Q: What is the target, and where does the binder sit?

A: The target is an osmotin, or thaumatin-like protein, from the fungal order Cantharellales. A helical minibinder of 79 residues lies across several of its strands and the surrounding loops. All structures and outcomes here are computed predictions, not assay measurements.

Q: Here is the target sequence: MFTKLFVLAAAAATAMAQHQVTVYNYCGQAKAAHVKNADFDYVSGYLGTNGGSYSVSLPALASSLIVFGESGECPGVDGPGCTRLECDFSNPSYQQCNLSRVAGYSIPLAWSWTDGSCTGGHCESSTCPPSDAWNPDSDDGSSLRQCNTANVGVNLYLCGA

And the starting binder: LEELVEDIDEYIEKLFEEAIERGEQLDLRVHYRVYKEAFKKFKKMIEDPEELKELKRRTYLISWSVLERVLKREKRRRQ

In silico complex, binder last:
């Protein structure tokens, strides 16, 4: 007669929504991966050179993420000198990522959404165009990608893909 | 360039606070707009091309540091 229990179950499932971020190392050297924002700072151990990987699951509305791999010119914390992936999931109607080389360029990056219908990107040199990575001479946002798939994750490929 | 760091930090914080007052969500597009506006203002004070490259990089890193500080403050305000 009064059957509303299925509504509570649906709400509980939504509270566990997450975004997986995975970093793969295809560089010729071991790399530590970083996934960070204002609320968390995940640092992997050194990832092996033949696709060693590190994954984290982030909260549903995780915002203002920086994702990168350490290198000699990119020594860690905040990513000075690093090519990096930047993401924001705080708006489910406009979940966004881009590569950036404004802070510097260290290694080539490629990346994809876990939803193959959404477009990822790559930046394979320190002079990659604005459509590949945000750079200090362009402000048109053409490297910004959107994927609104629920719980969508991202894969970052250090020195590859 | 070090002599500008505090001024850049203050200006960027002001821009983020103004965006919040306008009801904007501080996402990547808003952040890049704030960074670009700050760089445009402060590049006028630098003539040396090598120092301009460093200003560009430094302003960007400061903008991320300030964004983190502002977001933490906004989180506390909502609690």
């Amino acid at each position: 007669m009064f059957t509303k229990l299925f509504v509570l179950a649906a709400a509980a499932a939504t509270a566990m929504a997450q975004h997986q971020v995975t970093v793969y190392n295809y560089c010729g050297q071991a790399k530590a991966a970083h996934v960070k924002n204002a609320d968390f700072d995940y640092v992997s151990g050194y990832l092996g050179t033949n696709g060693g990987s590190y994954s984290v699951s982030l909260p549903a509305l995780a915002s203002s993420l920086i994702v990168f791999g350490e290198s000699g010119e990119c020594p860690g914390v905040d990513g000075p000198g690093c090519t990096r992936l930047e993401c924001d999931f705080s708006n489910p109607s406009y979940q966004q990522c881009n590569l950036s080389r404004v802070a510097g360029y260290s290694i080539p990056l490629a990346w994809s959404w876990t939803d193959g219908s959404c477009t990822g990107g790559h930046c394979e040199s320190s002079t990659c165009p604005p459509s590949d990575a945000w750079n200090p001479d362009s402000d048109d946002g053409s490297s910004l990608r959107q994927c609104n798939t629920a719980n969508v994750g991202v894969n970052l490929y250090l020195c590859g893909a | 360039l070090e002599e500008l760091v505090e001024d850049i930090d203050e200006y960027i914080e002001k821009l983020f606070e103004e965006a919040i007052e306008r009801g904007e969500q501080l996402d990547l597009r808003v952040h890049y707009r704030v960074y670009k506006e700050a760089f445009k203002k402060f590049k006028k004070m630098i003539e040396d091309p090598e120092e301009l490259k460093e200003l560009k990089r430094r302003t960007y890193l400061i903008s991320w540091s300030v964004l983190e500080r502002v977001l933490k403050r906004e989180k506390r305000r909502r609690q």

Is L28→I/Y32→W enhancing, neutral or detrimental for affinity?

A: In the binder's second helix, L28 rests against target E86, C87, D88, Q96 and L144, with a backbone hydrogen bond to Q96, and Y32 meets target W134. The pair is predicted to be detrimental. W32 adds contact with target D139, but I28 loses E86 and the hydrogen bond, and binder D27 lets go of Q96. Neither replacement can be blamed alone.

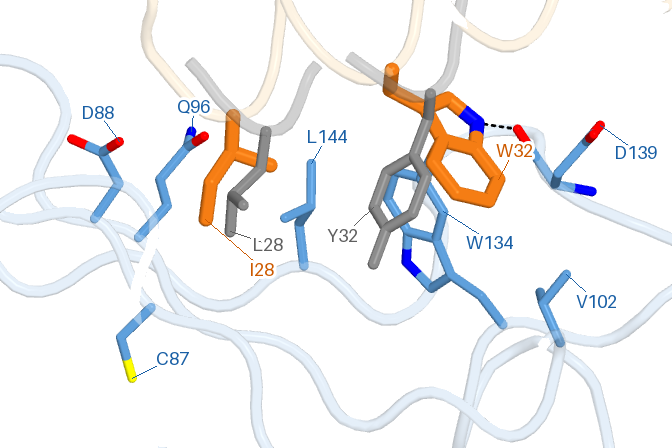
L28→I/Y32→W near target Q96, W134 and D139, with old side chains gray, new ones orange and target residues blue. In every panel, a dashed line is a polar contact in that particular model; the text counts only contacts that most of the models share.

Q: Give a verdict on D27→S: tighter, looser or the same?

A: Binder D27, in the loop before the second helix, hydrogen-bonds to target Q96. Much looser, by prediction. No reliable pose emerges, though serine may be too small to stand in for aspartate.

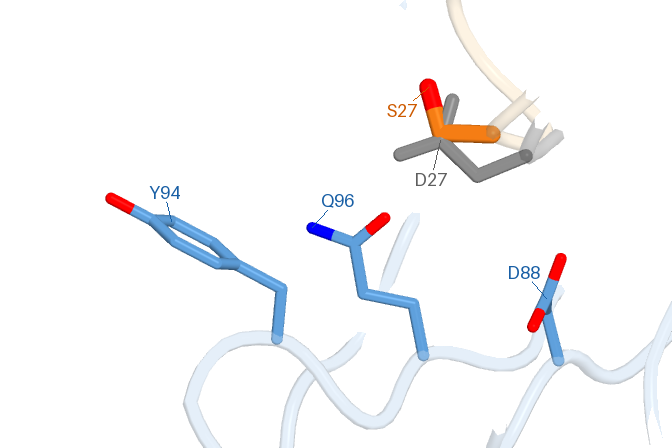
D27→S beside target D88, Y94 and Q96.

Q: Does L61→R push affinity up or down?

A: Binder L61, in the third helix, leans on target P80. Predicted affinity goes down. The pose is uncertain, but a long, charged side chain plausibly suits the nonpolar proline ring less well.

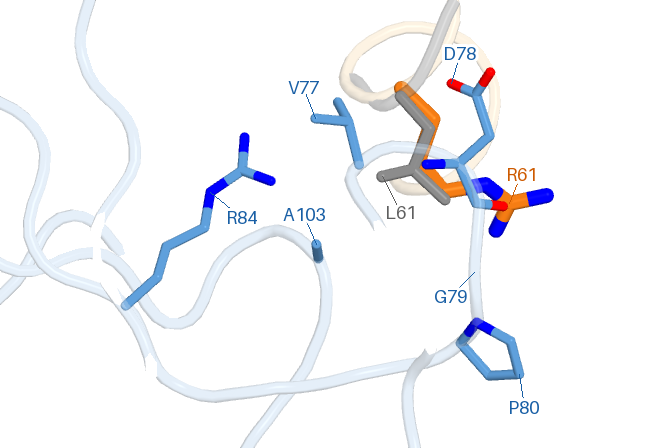
L61→R near target D78, P80 and R84.

Q: How does D27→T look for binding?

A: This again replaces the aspartate bonded to target Q96. Poor; modelled binding deteriorates. The binder cannot be placed with confidence, so it is only a guess that threonine's short, branched shape fits this loop badly.

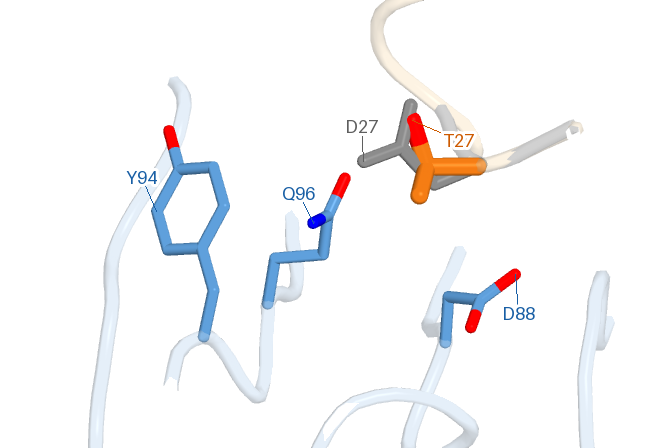
D27→T, laid onto the earlier design's pose, with target D88, Y94 and Q96.

Q: Does Y60→H make this a weaker binder?

A: Binder Y60, in the third helix, hydrogen-bonds to target E86 and S100 and lies against V102 and A103. Yes, far weaker in the prediction. There is no dependable pose, but histidine probably cannot reach the partners of the tyrosine hydroxyl.

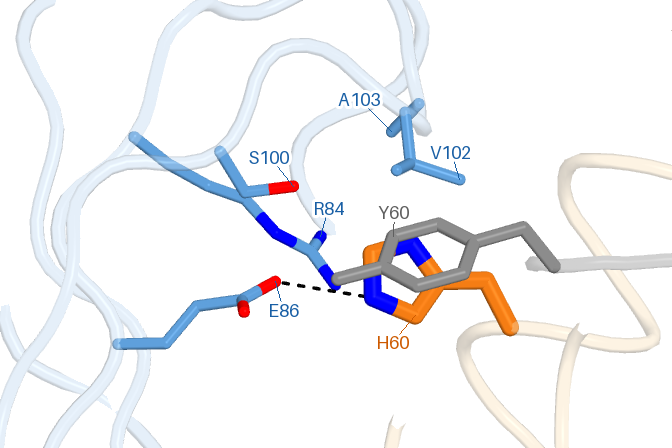
Y60→H among target E86, S100, V102 and A103.

Q: Where does K36→L/W64→Q stand relative to the working design, still the starting sequence?

A: Binder K36 hydrogen-bonds to the backbone of target D139, while binder W64 covers target S64, I66, R84 and E86. Far behind in predicted binding, with no trustworthy pose. Losing either the bond or the broad ring could contribute.

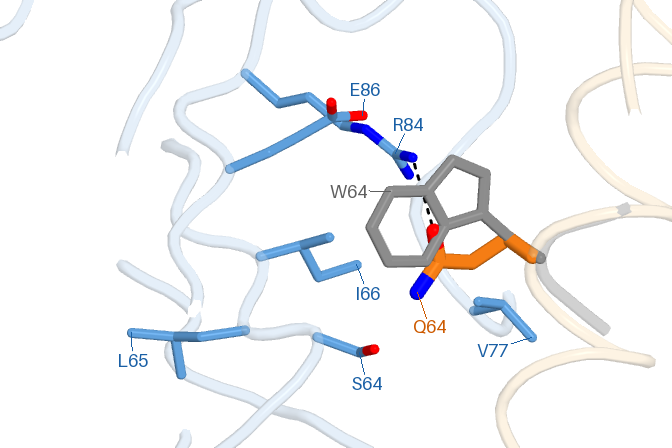
The W64→Q replacement near target S64, I66, R84 and E86.

Q: How would you classify the effect of Y32→R?

A: Binder Y32 touches only target W134. Strongly enhancing, as computed, and this becomes the working design. R32 keeps that contact, hydrogen-bonds to target N98 and S143, and forms a salt bridge with D139; binder Y35 also reaches W134. Arginine seems to satisfy polar groups that tyrosine leaves unused.

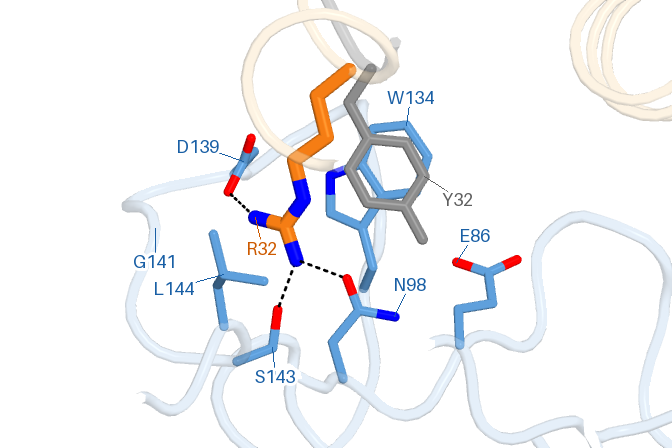
Y32→R with target N98, W134, D139 and S143.

Q: Is binding tighter, looser or the same with K72→L?

A: Binder K72, late in the third helix, touches target A38. Looser, the prediction says. Leucine still touches A38, and binder K36 and Y60 even gain hydrogen bonds, so the contacts do not explain the decline.

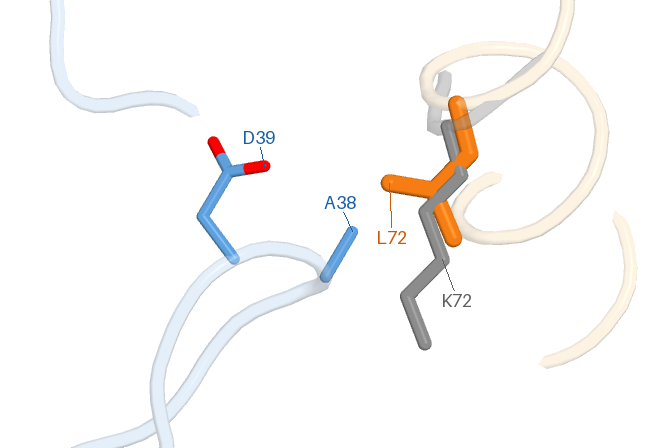
K72→L beside target A38 and D39.

Q: Which way does R57→K move affinity?

A: Binder R57, in the third helix, sits against target A103. Neither direction, it seems from the prediction, so arginine stays. Lysine only grazes target V102 and A103, suggesting that close packing here matters little.

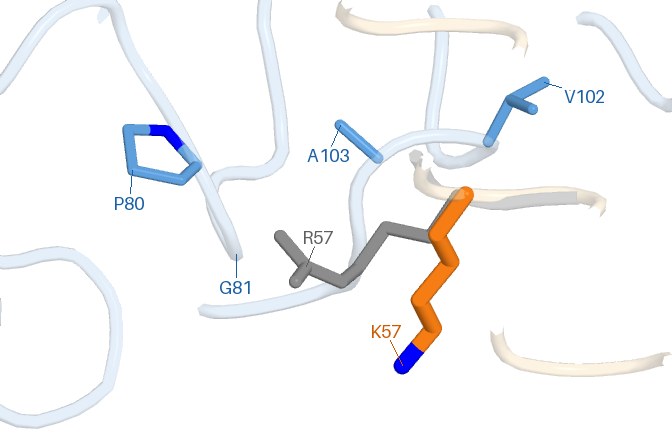
R57→K near target V102 and A103.

Q: How does W64→Q look on its own?

A: Binder W64, in the third helix, spans target S64, I66, R84 and E86, and now hydrogen-bonds to E86. Very poor; computed binding deteriorates sharply. Glutamine keeps I66 and bonds to target R84 and the D78 backbone, but these bonds apparently cannot replace the ring's broad packing.

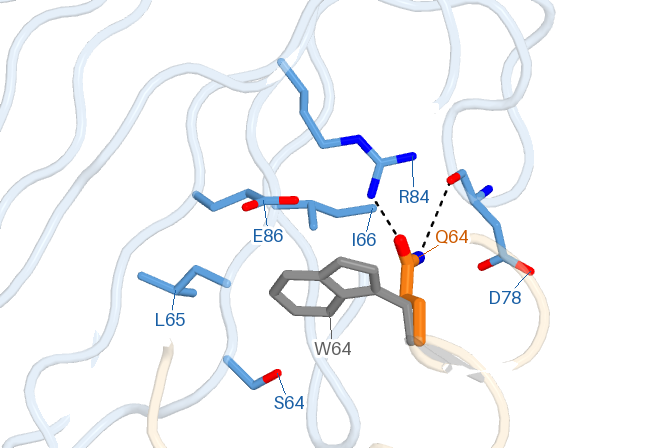
W64→Q with target I66, D78, R84 and E86.

Q: Does Y35→M/K36→M weaken binding?

A: In the binder's second helix, Y35 contacts target W134 and P136, and K36 forms a salt bridge with target D139. No, it is predicted to be stronger, and both replacements carry forward. Both methionines lie against W134 and P136, and M36 still touches D139. Binder Y60 gains a hydrogen bond to target R84, and binder K56 packs against target D137. Flexible nonpolar side chains may suit the tryptophan and proline patch, though their separate shares are unknown.

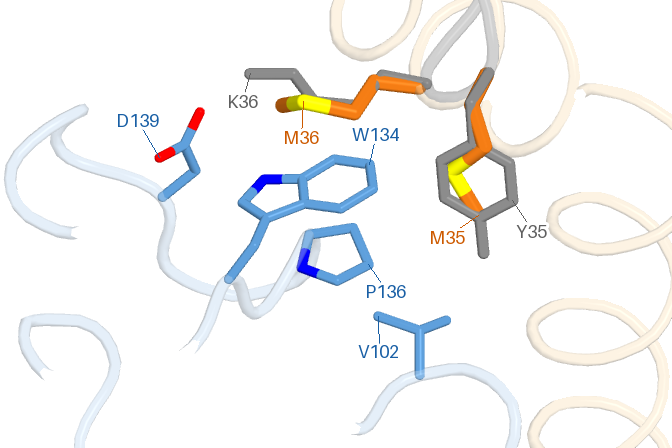
Y35→M/K36→M beside target W134, P136 and D139.

Q: Where does R32→I stand against the working design?

A: Binder R32 engages target N98, W134, D139 and S143. Far behind in modelled binding. Isoleucine touches target W134 and L144 but makes no polar bonds, and binder D27 loses target Q96. Nonpolar contact alone seems insufficient here.

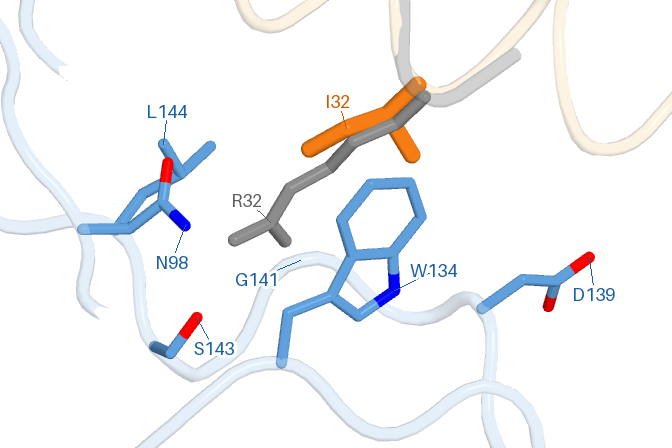
R32→I among target N98, W134, D139 and L144.

Q: Is E68→W enhancing, neutral or detrimental?

A: Binder E68, in the third helix, touches target A38 and forms a salt bridge with target K36, but sits near the like charge of target D78. Enhancing, by prediction, and it joins the working design. W68 spreads over target K36, N37, A38 and I66 and hydrogen-bonds to the backbone of target S64. Wider packing and relief from repulsion probably outweigh the lost salt bridge.

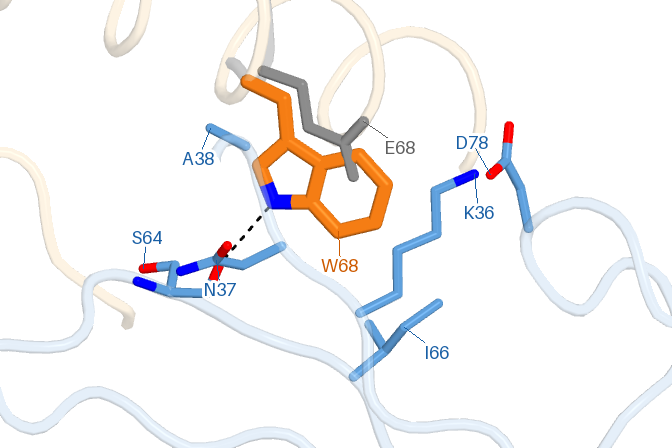
E68→W with target K36, N37, A38, S64, I66 and D78.

Q: What is the verdict on R32→H?

A: Binder R32 still bonds to target N98, S143 and D139 and rests on W134. About the same predicted binding, so arginine remains. Histidine keeps just the N98 hydrogen bond and the W134 contact. This suggests that the position favors packing combined with a well-placed polar group, and can do without the salt bridge.

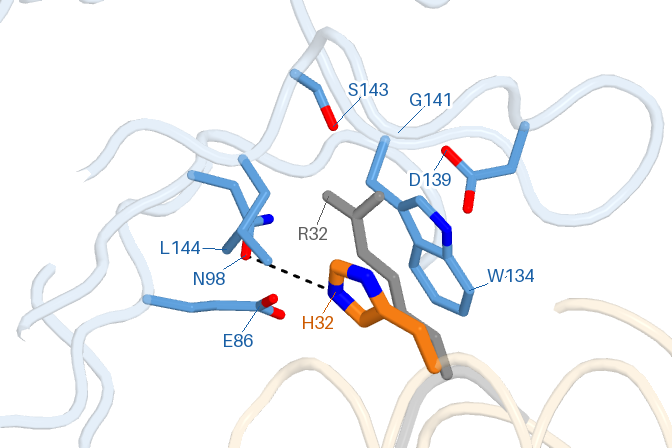
R32→H near target N98, W134, D139 and S143.

Q: Does W64→E/W68→F send affinity up or down?

A: Binder W64 covers target S64, L65, I66 and E86, and binder W68 covers target K36, N37, A38 and I66; each also makes a hydrogen bond. Down, as computed. E64 keeps I66 and forms a salt bridge with target R84, but lies near the negative E86. F68 loses target K36 and the bond to the S64 backbone. Reduced coverage and repulsion may both contribute.

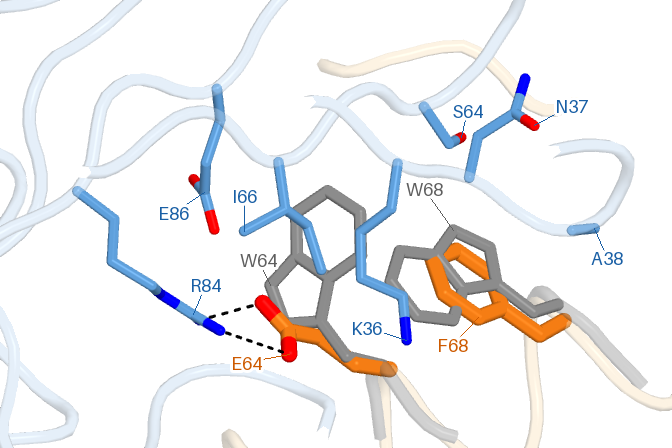
W64→E/W68→F among target N37, A38, I66, R84 and E86.

Q: How does D27→H/L61→I look?

A: Binder D27 touches target D88 and bonds to Q96, while binder L61 meets target P80. Poor; binding is expected to deteriorate. H27 shifts to target Y94, I61 only brushes the area around P80, and binder L28 loses its backbone bond to Q96. Either replacement could be responsible.

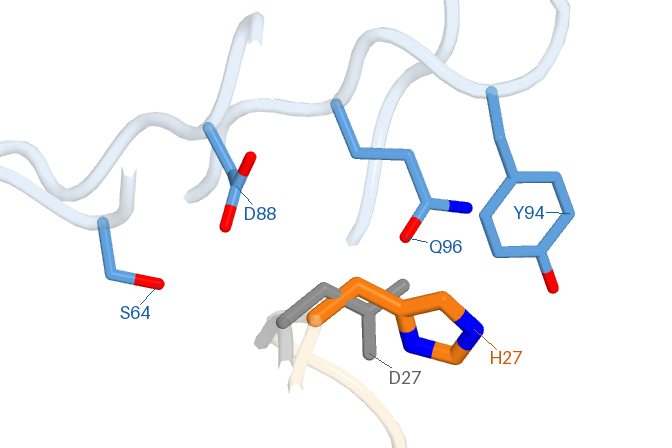
The D27→H replacement beside target D88, Y94 and Q96.

Q: Does D27→N make the binder weaker?

A: The aspartate again starts against target D88 and Q96. No, predicted binding is essentially unchanged, and D27 stays. N27 moves to target Y94. Hydrogen bonds to target Q96 and N98 disappear, while binder Q25 and R29 gain others to target N91 and Y94, perhaps compensating. Given serine and threonine in the earlier designs, size and shape may matter more here than charge.

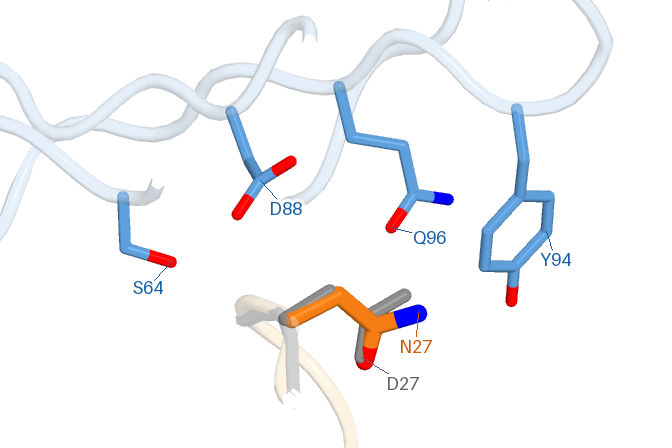
D27→N beside target D88, Y94 and Q96.

Q: Where does Q25→K stand relative to the working design?

A: Binder Q25, in the same loop, hydrogen-bonds to the side chain and backbone of target S90. Level with it in predicted binding, so glutamine is kept. Lysine touches S90 without either bond, implying that they add little.

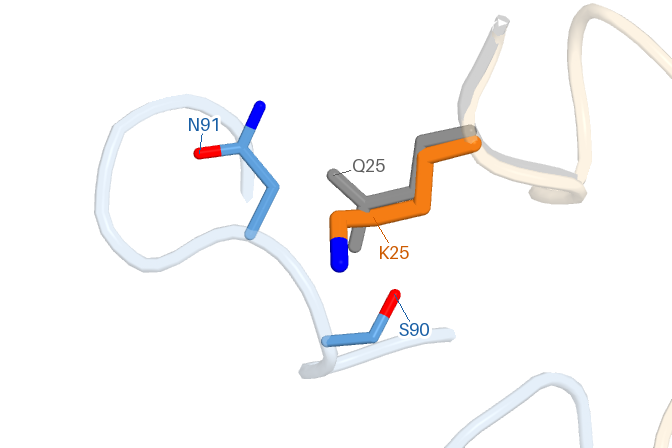
Q25→K near target S90 and N91.

Q: Which design is best overall?

A: The one carrying Y32→R/Y35→M/K36→M/E68→W, which is predicted to bind far better than the start and has a confidently modelled interface. Its sequence is: LEELVEDIDEYIEKLFEEAIERGEQLDLRVHRRVMMEAFKKFKKMIEDPEELKELKRRTYLISWSVLWRVLKREKRRRQ

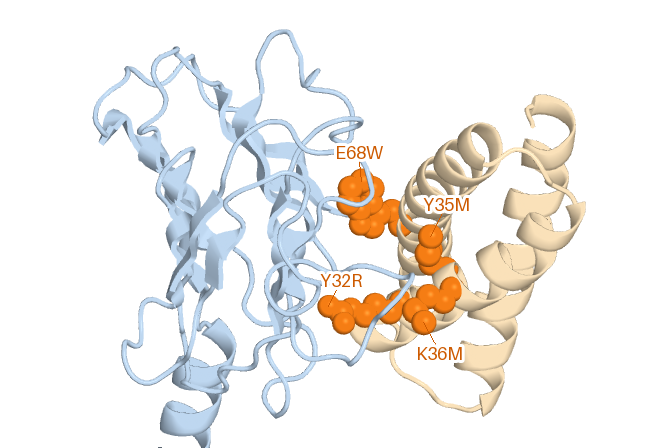
The final complex, with the target pale blue, the binder pale orange and side chains that differ from the start as orange spheres.

Q: What does this target want from a binder?

A: The predictions favor large aromatic side chains that also hydrogen-bond along the binder's third helix: Y60 reaching target R84, E86 and S100, and W64 and W68 covering the strands around target I66. On the second helix, they favor arginine or histidine at 32, beside target N98 and W134, and methionines at 35 and 36, judged as a pair, against target W134 and P136. Near target Q96, they favor aspartate or asparagine at binder position 27, with L28 retained alongside.

They disfavor serine or threonine at binder position 27, isoleucine at 32, histidine at 60, arginine at 61, glutamine at 64 and leucine at 72, while lysine is tolerated at 25 and 57. At 64 and 68 especially, they favor broad packing over a smaller side chain's polar bonds.